Edits to a nanobody against a Dysgonomonas minor capsid protein

The starting design was a nanobody that set all three CDR loops against helices and adjoining loops of a minor capsid protein from Dysgonomonas. All structures and outcomes here were computed, and none was confirmed by experiment. Numbering is sequential along each chain and follows no antibody scheme.

Target sequence: MNLNYDIQKIEKALAEAIRIGNVTEKVFLGQRPNLKDTSMTDFTVVSVASQITDLSALGTCMCQIELFAKNLSNGEKNATKLSLLYSRLLTIFPIQNDIYLFDIHPTVIPLGDDNYGYNVIAILIQTHIKTL

Starting nanobody: QVQLVESGGGLVQAGGSLRLSCGASGTTSPFLVMGWYRQASGKQRELVASINNKGRADYADSVKGRFTISRDNAKNTVYLQMNSLKPEDTAVYYCKAANIRGYGAAEYWGQGTQVTVSS

A model of the two together, with the target as the first chain:
Amino acid sequence: MNLNYDIQKIEKALAEAIRIGNVTEKVFLGQRPNLKDTSMTDFTVVSVASQITDLSALGTCMCQIELFAKNLSNGEKNATKLSLLYSRLLTIFPIQNDIYLFDIHPTVIPLGDDNYGYNVIAILIQTHIKTL
Amino acid sequence: QVQLVESGGGLVQAGGSLRLSCGASGTTSPFLVMGWYRQASGKQRELVASINNKGRADYADSVKGRFTISRDNAKNTVYLQMNSLKPEDTAVYYCKAANIRGYGAAEYWGQGTQVTVSS
């Protein structure tokens, strides 16, 4: 197995780019975190959202970035914050390093209220992986 | 082998201006983000401003409207124009640059340059 195809490593590389790119301060891998870890701020969840396909010259998969914006005090969606987070996210792509190329796939998915105080949008990320 | 070297610090009267520069050596690739942090005596290091390789800048509230960050990707250099300086801006200013390398973040710091604002 090519170590570059390790799901946790792919997610970590992308999550670290989001963190150092100042999209949200808190970035989590794989799934929504425990509520107390996120109770006071907006956050991002990063996951590998497809199978990883080896095309010989490179590997490919799709990643998903979920942007969580804390609802307004009246419980309604903070659409202004979601738009701000999305615009921040767009400014850091494409991301390329010695292993990965990450780029925005033109698909934005409104996921709605998570029932824990946040509204969520998901963005798909086309991912290319160098073979060893 | 990546090295960040700050310049432009010094002593200035309140209300004055300074321009900090930070050049990177040891790489030809642009950094995903570059920025400036500062640390006043007895305080924790805090973000002053950052700018990504597409030009999006973020500023600490205490400096908005007075400081401007910019970068030259071809030279791997980041600048901080500091106007309307106040005594509370006195600190050591550190350059930071970051990329994603391998499976994670690669973050680099300069040695710092002193900025002193007298009243």

In CDR1, Leu32 and Val33 lay against target Ile20. CDR2 gathered Asn52, Lys54 and Arg56 around target Thr91. In CDR3, Ile100 rested on the helix carrying target Ile20, the backbone bonded to target Asn97 and Asp98, and Tyr103 reached toward the target's N-terminus. This design was the first baseline.

The first design carried N52E+A105M. Asn52 had hydrogen-bonded to target Thr91, and Ala105 had touched target Glu16. The modelled interface deteriorated. Glu52 lay against target Ile92 without the hydrogen bond, and Met105 met target Ile20. Losing the bond may have mattered, although either edit could have been responsible.

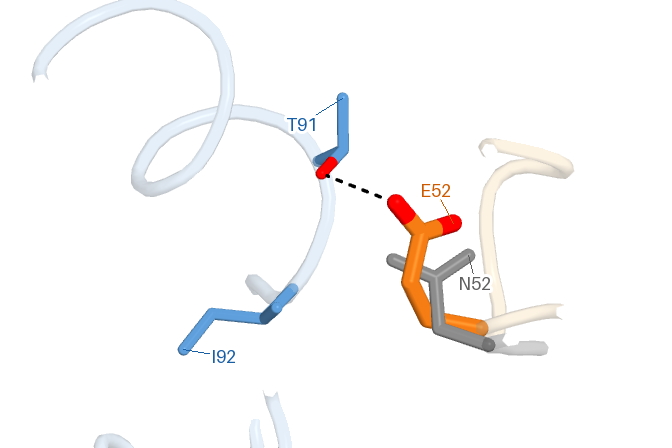
N52E beside target Thr91 and Ile92, with the old side chain gray, the new one orange and target residues blue. In every panel, a dashed line is a polar contact in that particular model; a bond that most other predictions lack is treated as absent in the text.

N53S+G104L changed residues that only grazed target Thr91 and Glu16, respectively. The modelled interface was essentially unchanged, and the baseline stayed. Ser53 found no stable partner and Leu104 just brushed target Lys12, suggesting that neither had much to grip.

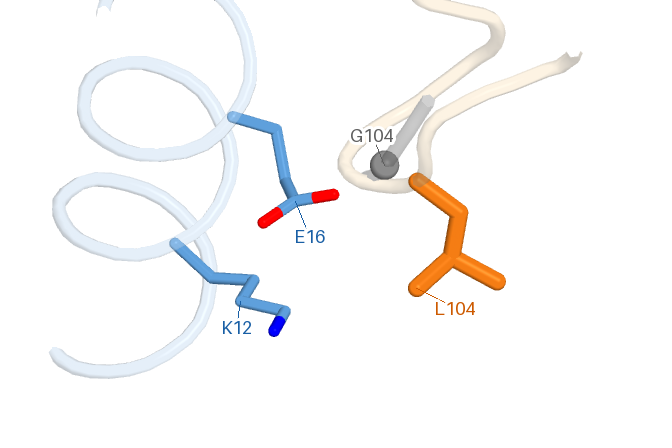
G104L with target Lys12 and Glu16.

Next came R56I+A105V. Arg56 had lain against target Arg88 and Thr91, hydrogen-bonding to Thr91 and the Gly21 backbone, while Ala105 had touched target Glu16. The modelled interface deteriorated sharply. No reliable pose emerged to explain this, though isoleucine cannot supply arginine's side-chain hydrogen bonds.

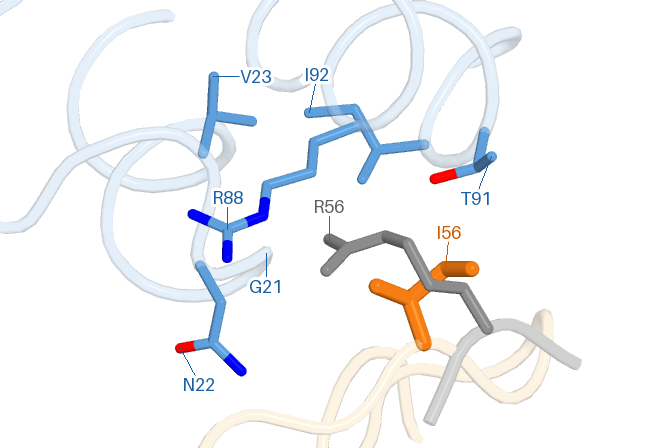
R56I among target Gly21, Arg88 and Thr91.

R56Q+Y103I replaced the same arginine along with Tyr103, which had contacted target Leu3, Lys9, Ile99 and Tyr100 and hydrogen-bonded to target Asn4. A large deterioration of the modelled interface followed, and the nanobody could not be placed with confidence. Both new side chains were shorter, so lost reach was a possible cause.

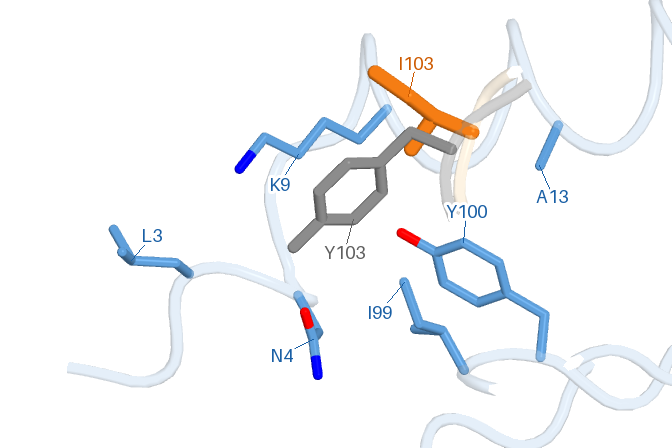
Y103I near target Asn4, Lys9, Ile99 and Tyr100.

L32V+Y103F shortened Leu32, which had nestled against target Ala17, Ile20 and Ile92, and removed the hydroxyl of Tyr103, the partner of target Asn4. Here the modelled interface deteriorated. Phe103 kept most of the ring's contacts but not the hydrogen bond, and Val32 scarcely reached target Ile20. Valine was probably too short for this hydrophobic patch, although its effect was not isolated.

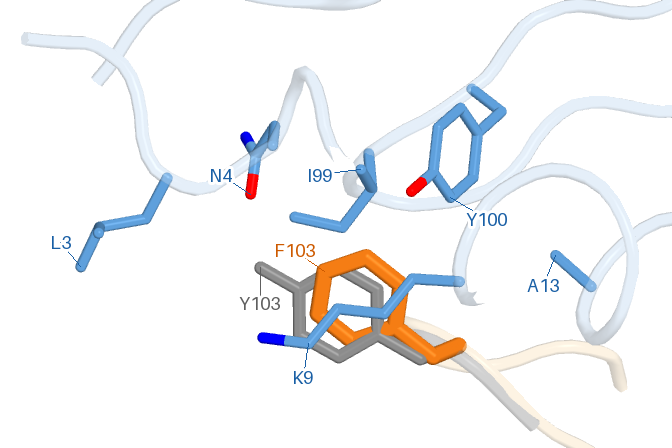
Y103F with target Leu3, Asn4, Lys9 and Tyr100.

In G102L+Y103D, the edits fell on Gly102, whose backbone had bonded to target Asn97 and Asp98, and on the tyrosine lying against target Ile99 and Tyr100. The modelled interface deteriorated greatly. Leu102 touched target Lys9 and Ile99, its backbone now bonding to target Tyr100, while Asp103 touched only target Lys9. The switch of backbone partners suggested that replacing glycine had reseated the loop.

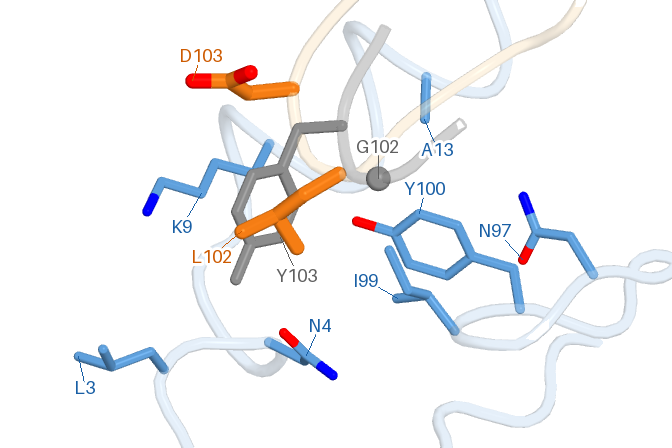
G102L+Y103D near target Lys9, Asn97, Ile99 and Tyr100.

L32G+D58E removed the side chain that met target Ala17, Ile20 and Ile92 and lengthened Asp58, which had only skimmed target Asn22. The modelled interface deteriorated severely, leaving no dependable pose. An emptied hydrophobic patch seemed a likelier cause than the conservative edit at the rim.

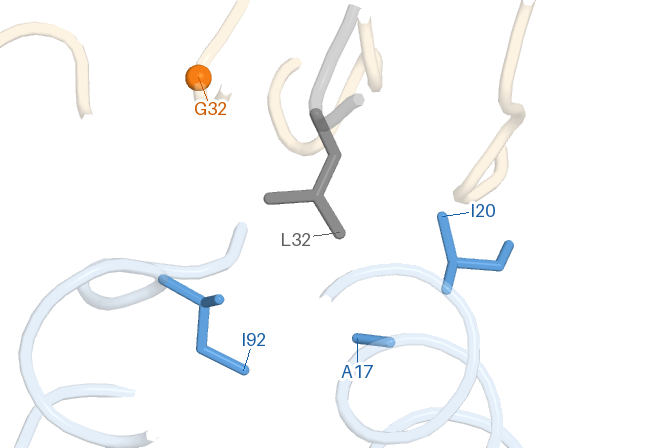
L32G facing target Ala17, Ile20 and Ile92.

R56K+I100Y altered the arginine that bridged target Gly21 and Thr91 and the isoleucine resting on target Glu16, Ala17 and Ile20. The result was a steep deterioration of the modelled interface. Lys56 touched target Thr91 but made none of arginine's hydrogen bonds, so positive charge alone did not preserve them. Tyr100 bonded to the backbone of target Ala17, which binder Leu32 no longer touched, perhaps because the ring crowded it out.

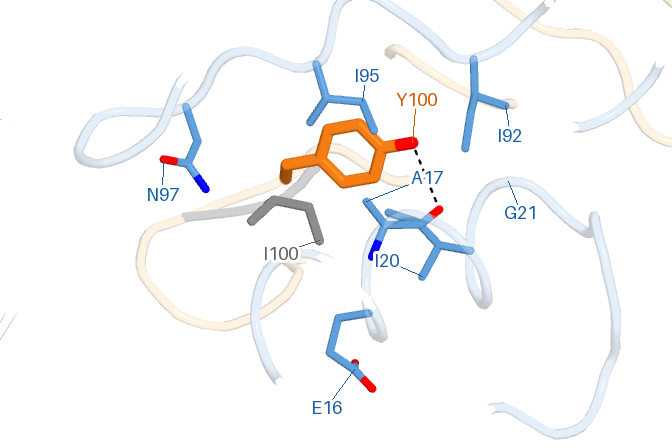
I100Y among target Glu16, Ala17, Ile20 and Ile95.

N53W+K54Y put aromatic rings into CDR2. Asn53 had been marginal, whereas Lys54 had leaned on target Thr91 and bonded to the backbone of target Phe93. The modelled interface deteriorated markedly. Trp53 held no consistent contact, while Tyr54 spread from target Thr91 to Pro94 and bonded to the Pro94 backbone. These contacts did not readily explain so large a loss.

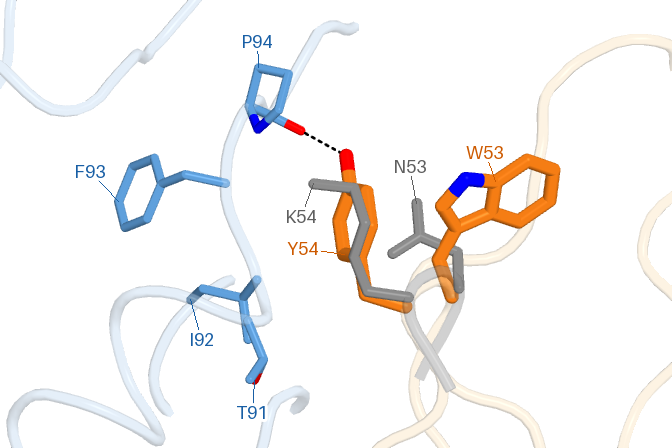
N53W+K54Y along target Thr91 through Pro94.

D58L+I100P changed the peripheral Asp58 and also Ile100, which had combined its helix contacts with a backbone hydrogen bond to target Asn97. The modelled interface deteriorated heavily, and the placement became uncertain. Proline restricts the backbone and lacks an amide hydrogen, so it may have disrupted the pairing of CDR3 with the target loop.

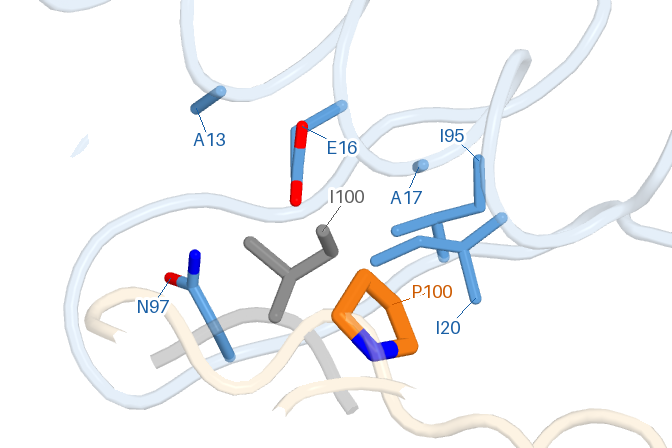
I100P with target Ala17, Ile20, Ile95 and Asn97.

L32I+R101K exchanged the leucine on target Ala17, Ile20 and Ile92 and an arginine in light contact with target Asn97 and Asp98. The modelled interface improved, and this design became the baseline. Ile32 kept leucine's partners and added target Ile95, while Lys101 remained peripheral. Binder Asn53 and Lys54 also gained hydrogen bonds to the target backbone, though binder Glu107 lost its salt bridge to target Arg19. A better hydrophobic fit at position 32 was plausible, but the edits were not tested apart.

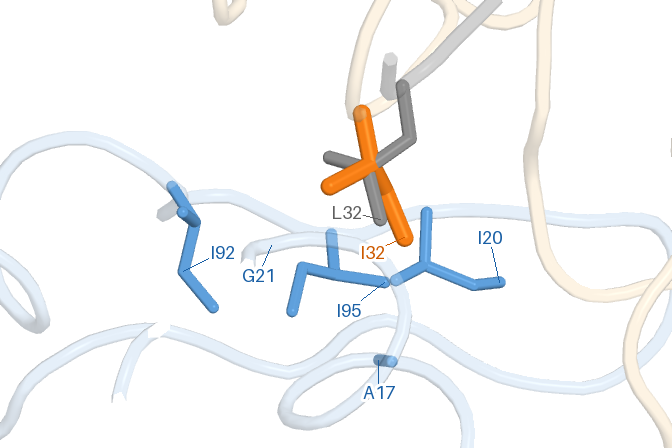
L32I facing target Ala17, Ile20, Ile92 and Ile95.

On that baseline, N53L+Y103D replaced Asn53, which now touched target Ile92 and bonded to the Pro94 backbone, and Tyr103, still engaged with target Asn4, Lys9, Ile99 and Tyr100. The modelled interface improved, and both edits were carried forward. Leu53 covered target Ile92, Phe93 and Pro94, and Asp103 lay against target Lys9, Lys12 and Ala13. Leucine likely suited the nonpolar stretch, and aspartate the nearby lysines. Y103D had fared badly alongside G102L, so that loss may have stemmed from replacing glycine or from the different background.

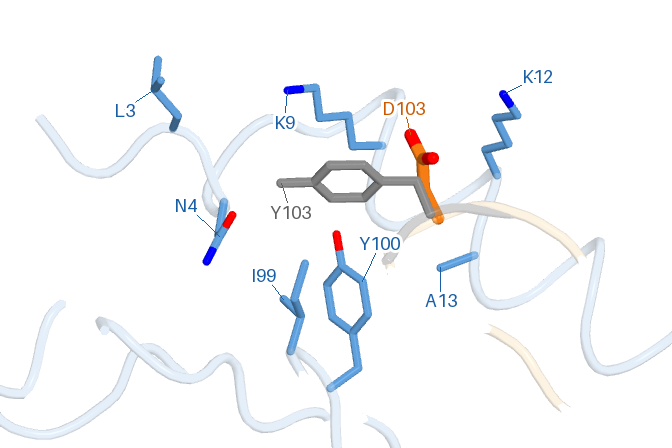
Y103D near target Lys9, Lys12, Ala13 and Tyr100.

I100M+A105H followed. Ile100 by then sat among target Ala13, Glu16, Ala17, Ile95 and Asn97, and Ala105 touched target Ile20. Relative to the baseline, the modelled interface deteriorated. Met100 traded target Glu16 for Phe102, and His105 hydrogen-bonded to target Glu16. The contacts offered no clear reason, though flexible methionine may have fitted less snugly than branched isoleucine.

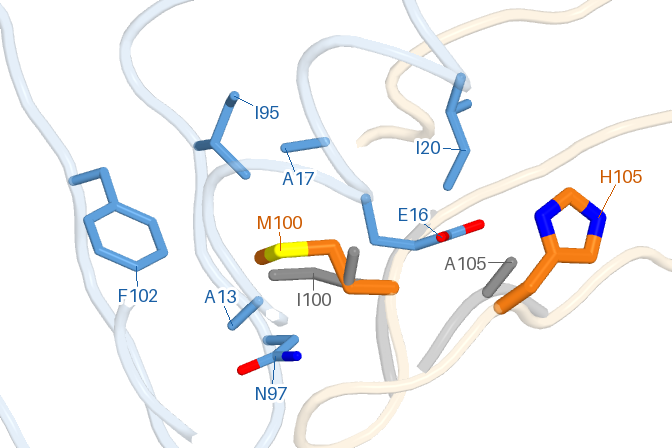
I100M+A105H with target Glu16, Ile20, Ile95 and Phe102.

N52T was a single edit to a residue that had touched target Thr91 and Ile92 and hydrogen-bonded to Thr91. It improved the modelled interface and entered the baseline. Thr52 retained those contacts and added a bond to the backbone of target Thr91, while binder Arg56 regained its own bond to that residue. The compact side chain probably placed its hydroxyl well for this polar spot.

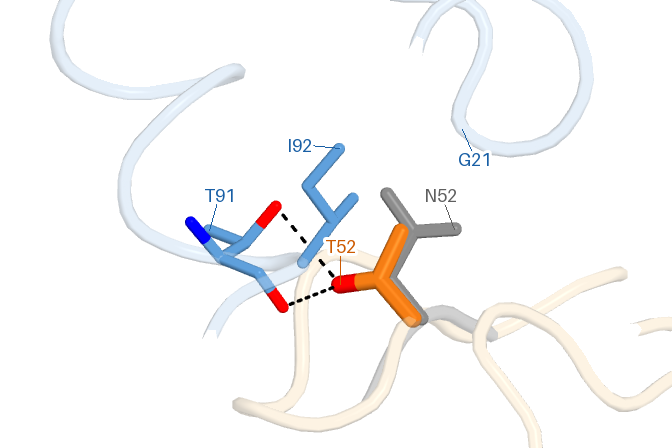
N52T beside target Gly21, Thr91 and Ile92.

N99L+G102S changed Asn99, which had hydrogen-bonded to the backbone of target Gln96, and Gly102, the partner of target Asn97 and Asp98. The modelled interface deteriorated. Those bonds vanished, leaving Leu99 grazing target Ile20 and Ser102 against target Ile99. Binder Ile100 and Asp103 also lost contacts, suggesting that the loop had shifted.

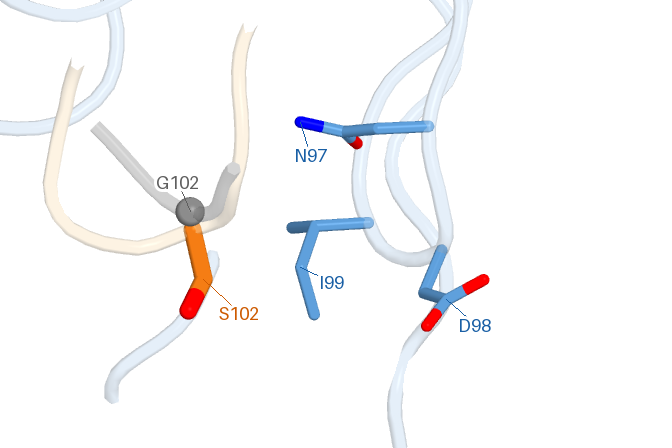
G102S along target Asn97, Asp98 and Ile99.

The best design overall carried L32I+N52T+N53L+R101K+Y103D. Its modelled interface was greatly improved over the start and was predicted with confidence.

Final nanobody: QVQLVESGGGLVQAGGSLRLSCGASGTTSPFIVMGWYRQASGKQRELVASITLKGRADYADSVKGRFTISRDNAKNTVYLQMNSLKPEDTAVYYCKAANIKGDGAAEYWGQGTQVTVSS

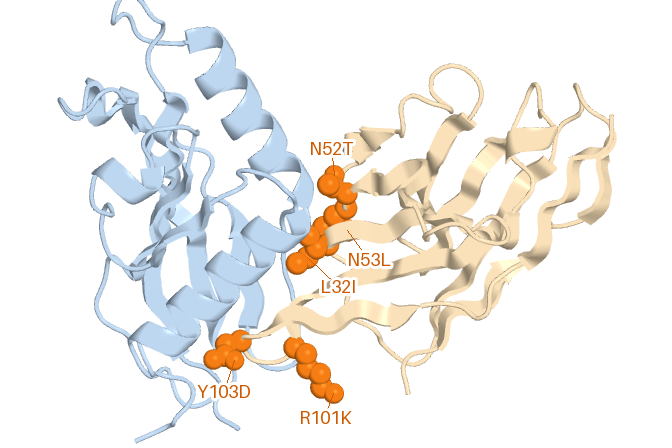
The final complex, with the target pale blue, the binder pale orange and side chains that differ from the start as orange spheres.

The predictions favored branched hydrophobic side chains on the patch around target Ala17, Ile20, Ile92 and Ile95: isoleucine at binder positions 32 and 100, with leucine at 53 extending to target Pro94. Around target Thr91 they favored hydrogen bonding from a compact Thr52, from Lys54 and from a long Arg56 that also reached target Gly21. In CDR3 they favored keeping Asn99 and Gly102 paired with the target loop from Gln96 to Asp98, and accepted aspartate at 103 near the target's lysines when that glycine remained. They disfavored designs that shrank binder position 32, replaced Arg56, Ile100 or Gly102, enlarged Ala105, or made both 53 and 54 aromatic. Only N52T was tested alone, so the other preferences were inferred from paired edits.